# Reading a minibinder interface, variant by variant

The target is a stress-response A/B barrel domain-containing protein, modelled with this sequence: MVKHVILWQLDDKLSEQEKETIKTEIKQGLEGLHGKIPGLVEIHVNKDGLSSSNADLMLDSLFEDEAALKGYAQHPEHVKVADSKVRPYTKTRVCLDYEV

The starting design is a 73-residue minibinder: SLEEQIRILKRRLKNLLMRLQDPNVSREEQEKIIDEIIVVYEQLMAAQAEAAALGLGPEAGASEDWDFQDQAW

Backbone model:
Amino acid sequence: MVKHVILWQLDDKLSEQEKETIKTEIKQGLEGLHGKIPGLVEIHVNKDGLSSSNADLMLDSLFEDEAALKGYAQHPEHVKVADSKVRPYTKTRVCLDYEV
Amino acid sequence: SLEEQIRILKRRLKNLLMRLQDPNVSREEQEKIIDEIIVVYEQLMAAQAEAAALGLGPEAGASEDWDFQDQAW
């Protein structure tokens, strides 16, 4: 199985209220991909980090294999969420993919 | 050939995904790109299913696969 983990920082120009709205929409959008993406086993977004955090939210997802992760990247449902809800508001993205 | 068709579709999909990430692309153009991605994705899934049925396996068009690693959000 393959883990796909991303940490994001949102754009500094966003107010704290805007960040909270956007985080909620990202969580709903990405977690809503569950059951729509072949080989996506689990998907969770953590948006409520402690004050010691320097990232705004985390994607924690699990795929059957690396082929499923590649399919996710190009799947129209993921592309729509990423393009409309995530990419426009992102300053920094760090990704770690690993086998489990 | 089916292998050549798969390579063409993968390259087209890569190029569309790259264009979508361009900050200079208008919202209207992004919607058109997404519509085209949907069509190309469906064509690619059909071609890959046909290749699998013929025993060509997942290696068909593999030379284009690496291009998608930065597109998983």

It has two helices followed by a C-terminal loop, and how it sits on the target cannot be predicted reliably. All structures and binding outcomes here are computed rather than measured. Each variant is compared with the parent sequence, meaning the best design so far, and changes always refer to binder residues.

## 1. Q21→E and I34→N

Q21 lies in helix 1 and I34 in helix 2, neither with an identifiable partner. For the binder carrying both changes, predicted association is disfavored relative to the parent sequence. Its placement remains uncertain, so contacts cannot explain why.

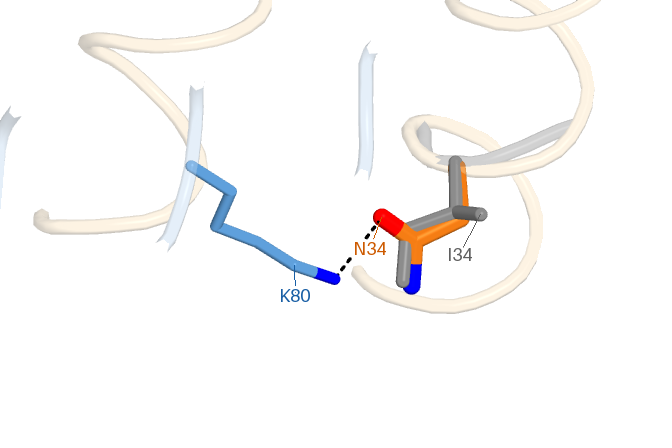
I34→N near target K80, with the old binder laid onto the new pose, the old side chain gray, the new one orange and target residues blue. Throughout, dashed lines are the polar contacts of just the one model drawn; a bond that most other predictions lack is treated as absent in the text.

## 2. L13→F and F68→L

L13 in helix 1 and F68 in the loop, whose partners are unknown, exchange residue types. With these changes applied, modelled binding is reduced. No dependable arrangement emerges to suggest a cause.

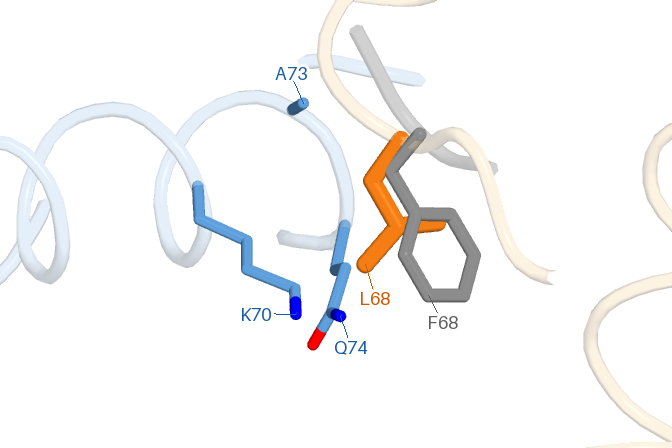
F68→L beside target K70, A73 and Q74.

## 3. Q30→M and Y41→E

Both positions lie in helix 2 and have no assigned contacts. With an amide replaced by a thioether and an aromatic ring by an acid, predicted affinity falls. The complex is again too uncertain to interpret.

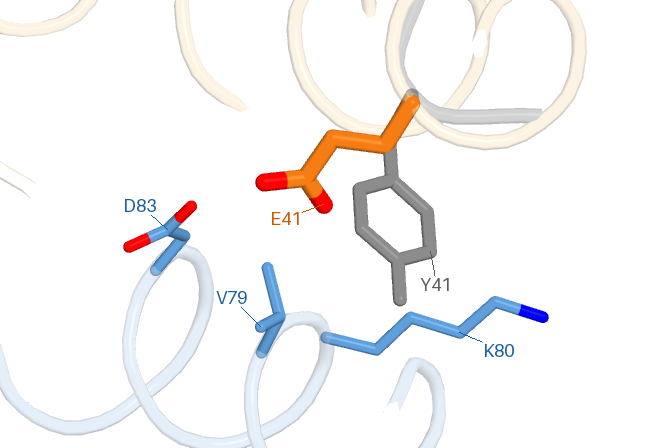
Y41→E near target V79, K80 and D83, with the old binder laid onto the new pose.

## 4. R27→H

R27 in helix 2, also without a known partner, becomes a shorter, mostly neutral histidine. Computed association is disfavored, with no reliable contacts to account for it. The starting design remains the parent sequence.

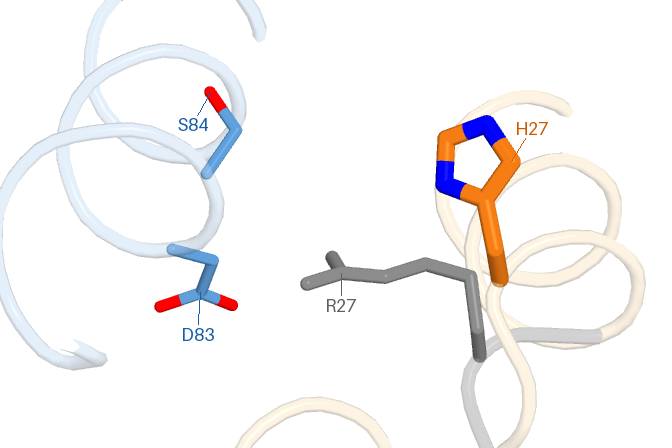
R27→H beside target D83 and S84.

## 5. I37→Y and D70→Y

Neither I37 in helix 2 nor D70 in the loop has defined contacts. With tyrosine at both, binding is predicted to be enhanced, and this variant becomes the parent sequence.

The binder now has a credible placement. Y37 hydrogen-bonds to the backbone of target Q74 and rests against target P76 and V79, while Y70 meets target H78 and V79. Tyrosine offers a broad ring and a directional hydrogen bond, which may help settle the binder, but the two contributions cannot be separated.

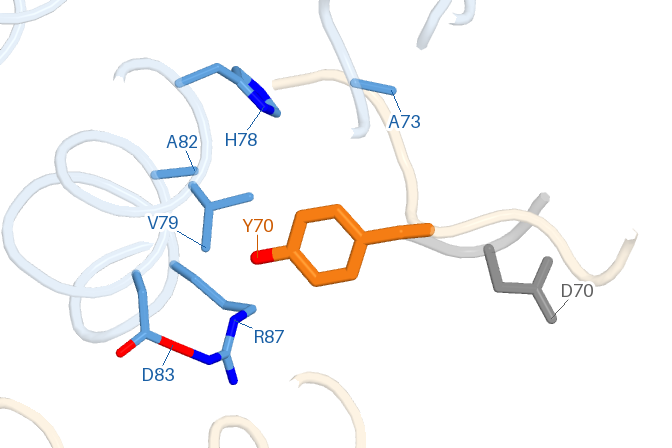
D70→Y near target H78, V79, A82 and R87, with the old binder laid onto the new pose.

## 6. W73→D

The binder's terminal W73 lies against target W8, H78, A82, V86, R87, T90 and R93, and its backbone hydrogen-bonds to target Y72 and H78. With aspartate here, predicted affinity stays about where it was, and the parent sequence is kept.

D73 retains the backbone bonds, still touches target W8 and A82, and forms salt bridges with target R87 and R93. Binder Q71 gains a backbone bond to target R87. Charge pairing plausibly offsets the lost nonpolar surface.

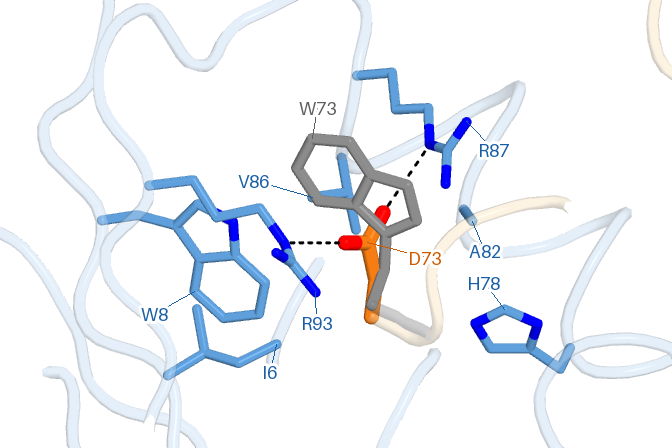
W73→D among target W8, H78, A82, V86, R87 and R93.

## 7. Q21→D and Y37→W

Q21 touches target R87, while Y37 covers target P76 and V79 and bonds to the target's Q74 backbone. For this variant, predicted association is strongly disfavored, and the binder loses its defined placement. Tryptophan is bulkier than tyrosine and lacks its hydroxyl, which could spoil the fit, although D21 may also be responsible.

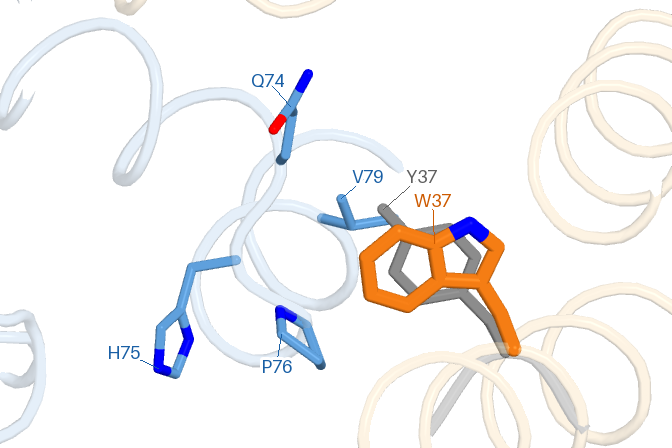
Y37→W near target Q74, H75, P76 and V79, with the variant laid onto the earlier design's pose.

## 8. Y41→V and A72→H

Y41 rests on target H75 and P76. In the loop, A72 fits against target H4, Y72 and A73, with backbone bonds to target H4 and R93. With both changes applied, modelled binding is greatly reduced, and the binder can no longer be placed reliably. Valine may give up useful ring contact, histidine may crowd the loop, or both.

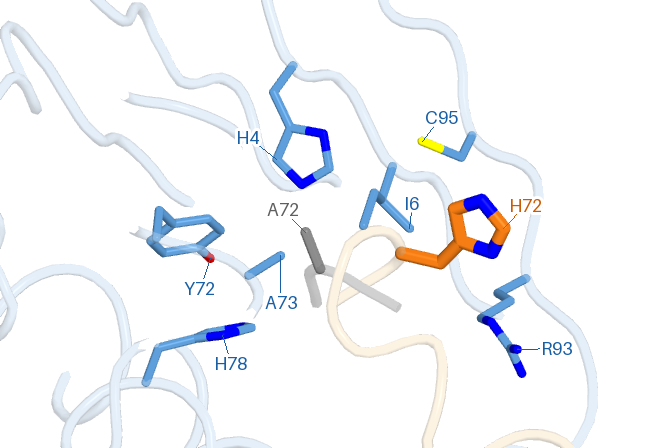
A72→H among target H4, Y72, A73 and R93.

## 9. Q30→K and I34→Y

In helix 2, Q30 makes no persistent contact and I34 touches target K80. With this pair of changes, predicted affinity rises, and both are carried forward.

Y34 still meets target K80, and K30 only grazes target D83. Binder Y37 and Y41 gain contact with target Q74, while binder Y70 leaves target H78 and V79. A larger ring and a positive charge near an acid could each help, but the contacts single out neither.

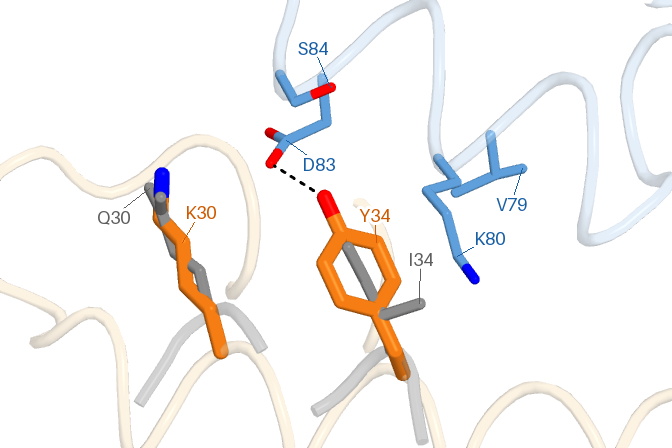
I34→Y and Q30→K beside target V79, K80, D83 and S84.

## 10. I38→A

I38 in helix 2 sits against target P76. For the binder carrying alanine here, computed association is strongly favored over the parent sequence, and the change is kept.

A38 still touches target P76. Elsewhere, binder E31 gains a salt bridge with target K80, and binder L20 reaches target D83. The likely reading is that branched isoleucine holds the helix off the proline, whereas a methyl group lets neighbouring residues settle into place.

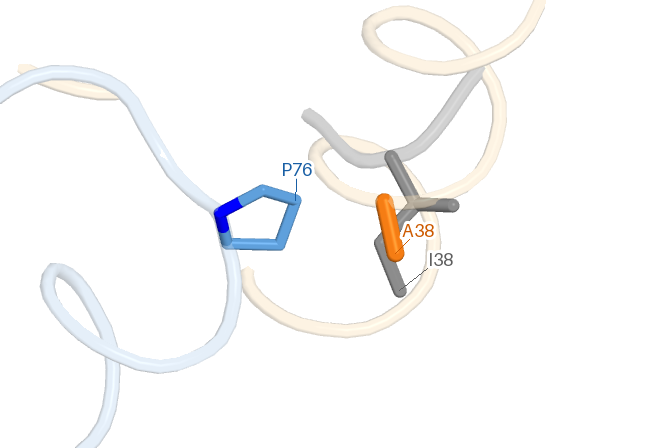
I38→A opposite target P76.

## 11. L20→N and W73→D

L20 in helix 1 touches target D83 and makes a backbone bond to target R87, while W73 occupies the pocket around target W8. With both replaced, predicted binding is reduced.

N20 hydrogen-bonds to target D83 but loses leucine's contacts, and D73 again pairs with target R87 and R93. Since W73→D alone is roughly neutral in variant 6, suspicion falls on L20→N, though the parent sequence differs.

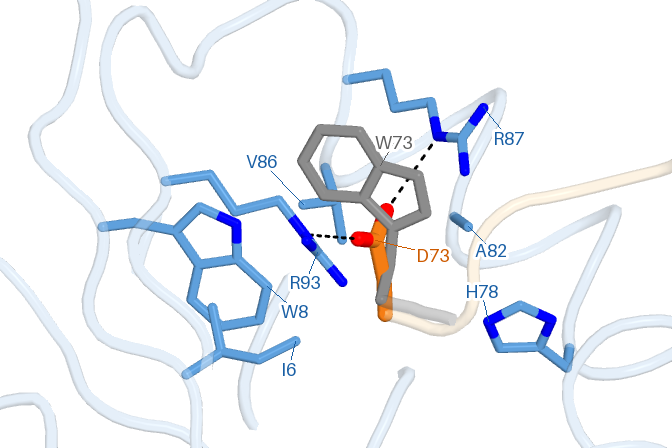
W73→D surrounded by target I6, W8, A82, R87 and R93.

## 12. Y34→Q

In the current parent sequence, Y34 lies against target K80 and D83 and hydrogen-bonds to the latter. With glutamine, modelled affinity falls.

Q34 keeps only the contact with target K80, and binder E31 loses its salt bridge to that lysine. This single change suggests that tyrosine does double duty: its ring supports the lysine's hydrocarbon chain while its hydroxyl reaches the acid.

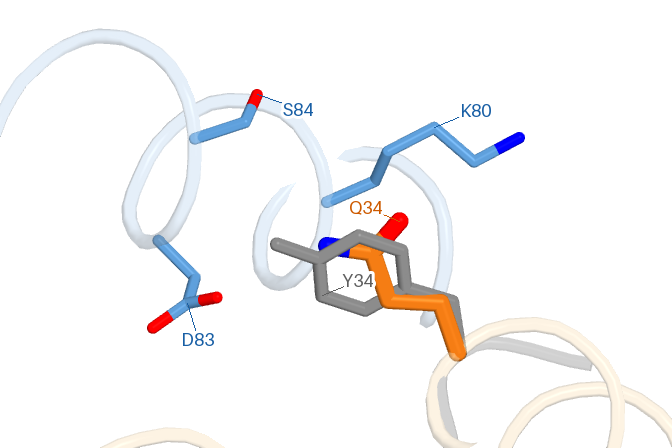
Y34→Q beside target K80, D83 and S84.

## 13. L17→Y and W73→D

L17 in helix 1 touches target V79, and W73 still lies between target W8, R87 and R93. For the binder carrying both changes, predicted association is favored, giving a new parent sequence.

Y17 keeps target V79 and adds a hydrogen bond to target R87. D73 forms its salt bridges, and binder L13 gains contact with target Q74. Comparison with variants 6 and 11 points toward Y17 as the helpful change, although it may cooperate with D73 around their shared arginine.

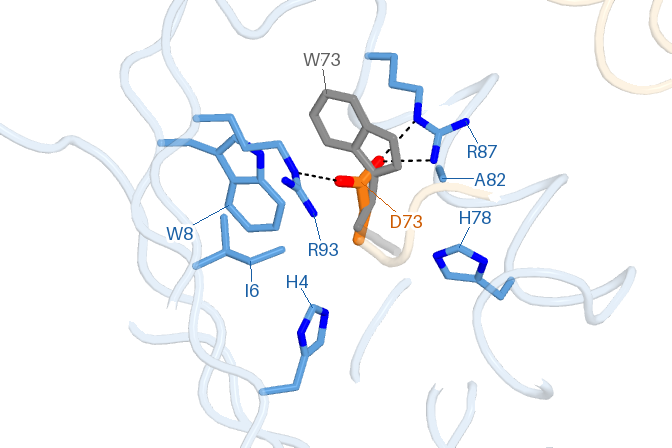
W73→D with target H4, W8, H78, R87 and R93.

## 14. A38→L and A72→M

A38 faces target P76, and binder A72 nestles against target Y72 and A73, its backbone bonded to target H4 and R93. With both enlarged, binding is expected to be reduced.

L38 still touches the proline. M72 reaches target H4, L69 and A73 but loses the backbone bond to that histidine. Crowding at position 38 would agree with variant 10, though a shifted loop could also contribute.

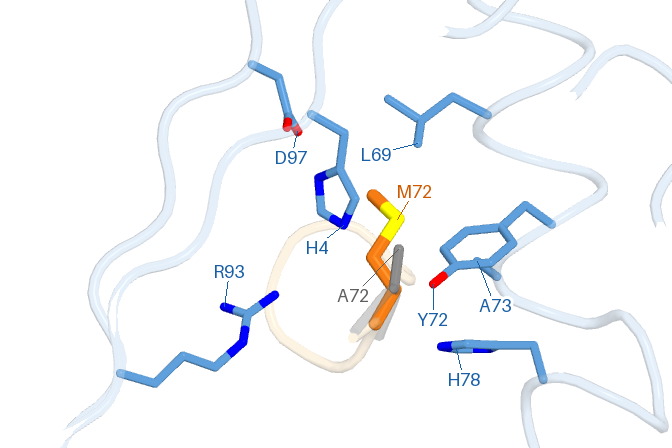
A72→M among target H4, L69, Y72, A73 and R93.

## 15. Y37→N and D73→I

Y37 spans target Q74, P76 and V79, while D73 pairs with target R87 and R93. With these changes, predicted affinity falls sharply.

N37 touches only target P76, losing the bond to the target's Q74 backbone. I73 gains nonpolar contact with target L30 and V86 but cannot form salt bridges. Because uncharged tryptophan is tolerated at position 73, the missing ring at 37 may matter more, but neither change is isolated.

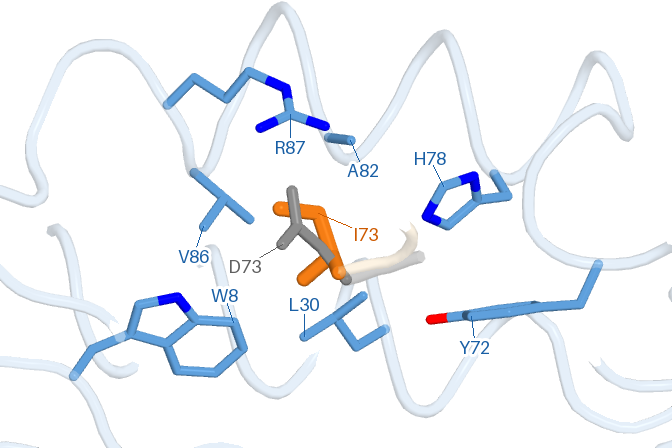
D73→I among target W8, L30, A82, V86 and R87.

## 16. K30→Y and D73→N

K30 now forms a salt bridge with target D83, as D73 does with target R87 and R93. For the binder carrying both neutral replacements, modelled association is disfavored.

Y30 hydrogen-bonds to target D83 and N73 to target R93, while the bridge from binder E31 to target K80 disappears. Hydrogen bonds probably fail to repay the lost charge pairs, and asparagine lacks tryptophan's compensating surface.

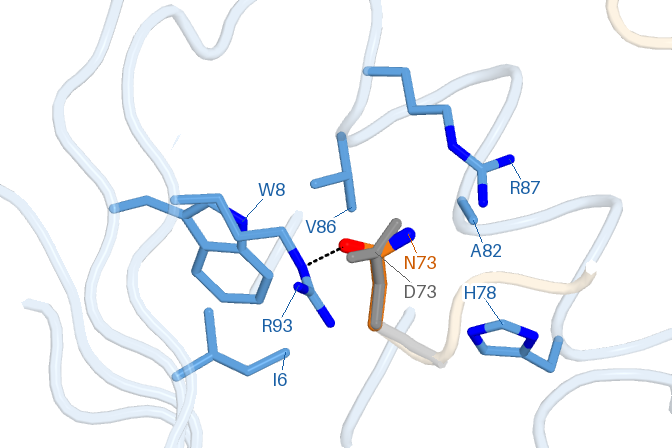
D73→N among target W8, H78, A82, R87 and R93.

## 17. W66→D and Q71→L

In the loop, W66 has no lasting target contact, while Q71 touches target R93 and makes a backbone bond to target R87. With both changes, predicted affinity rises, and both are kept.

L71 preserves those interactions and also leans on target R87, plausibly along its hydrocarbon chain. D66 finds no steady partner, so direct contacts cannot explain any part it plays. Either change could account for the gain.

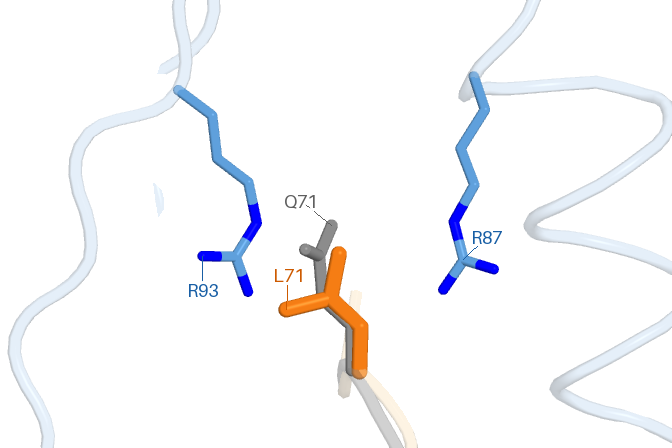
Q71→L beside target R87 and R93.

## The resulting design

Variant 17 is the best overall, with a well-defined modelled interface and predicted binding far better than the start. It carries L17→Y, Q30→K, I34→Y, I37→Y, I38→A, W66→D, D70→Y, Q71→L and W73→D.

Its sequence is: SLEEQIRILKRRLKNLYMRLQDPNVSREEKEKIYDEYAVVYEQLMAAQAEAAALGLGPEAGASEDDDFQYLAD

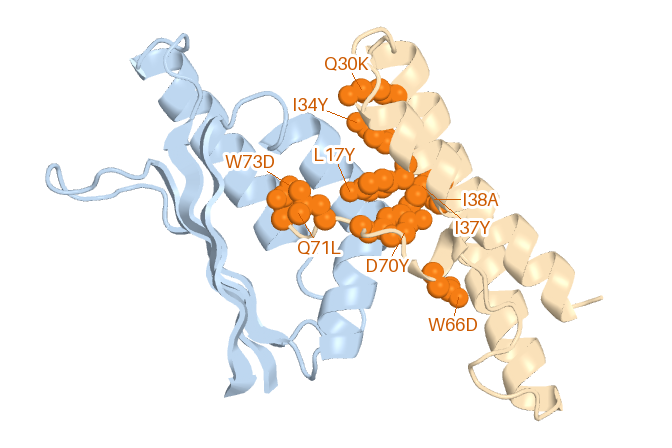
The whole final complex, with the target pale blue, the binder pale orange and side chains that differ from the start as orange spheres.

## What this target wants from a binder

Along the target's largely helical stretch from Q74 to S84, the predictions favor tyrosines around a small residue. Binder Y34 engages target K80 and D83, binder Y37 and Y41 cover the region around target P76, and binder A38 leaves room for that proline. Single changes support the choices at 34 and 38, whereas those at 37 and 41 rest on paired changes.

Around this patch, the favored design matches charges, with binder K30 opposite target D83 and binder E31 opposite target K80. Helix 1 adds Y17, reaching target V79 and R87, and L20 against target D83.

The binder's tail supplies backbone hydrogen bonds from positions 71 to 73. The best predicted arrangement has Y70 against target A73 and Q74, leucine at 71, a compact alanine at 72, and aspartate at 73 pairing with target R87 and R93. Tryptophan at 73 does about as well when compared directly.

The predictions argue against bulk at binder position 38 and against trading the tyrosine at 34 for a smaller amide. More tentatively, they discourage enlarging binder A72, replacing binder L20, Y37 or Y41, and exchanging salt bridges for neutral hydrogen bonds.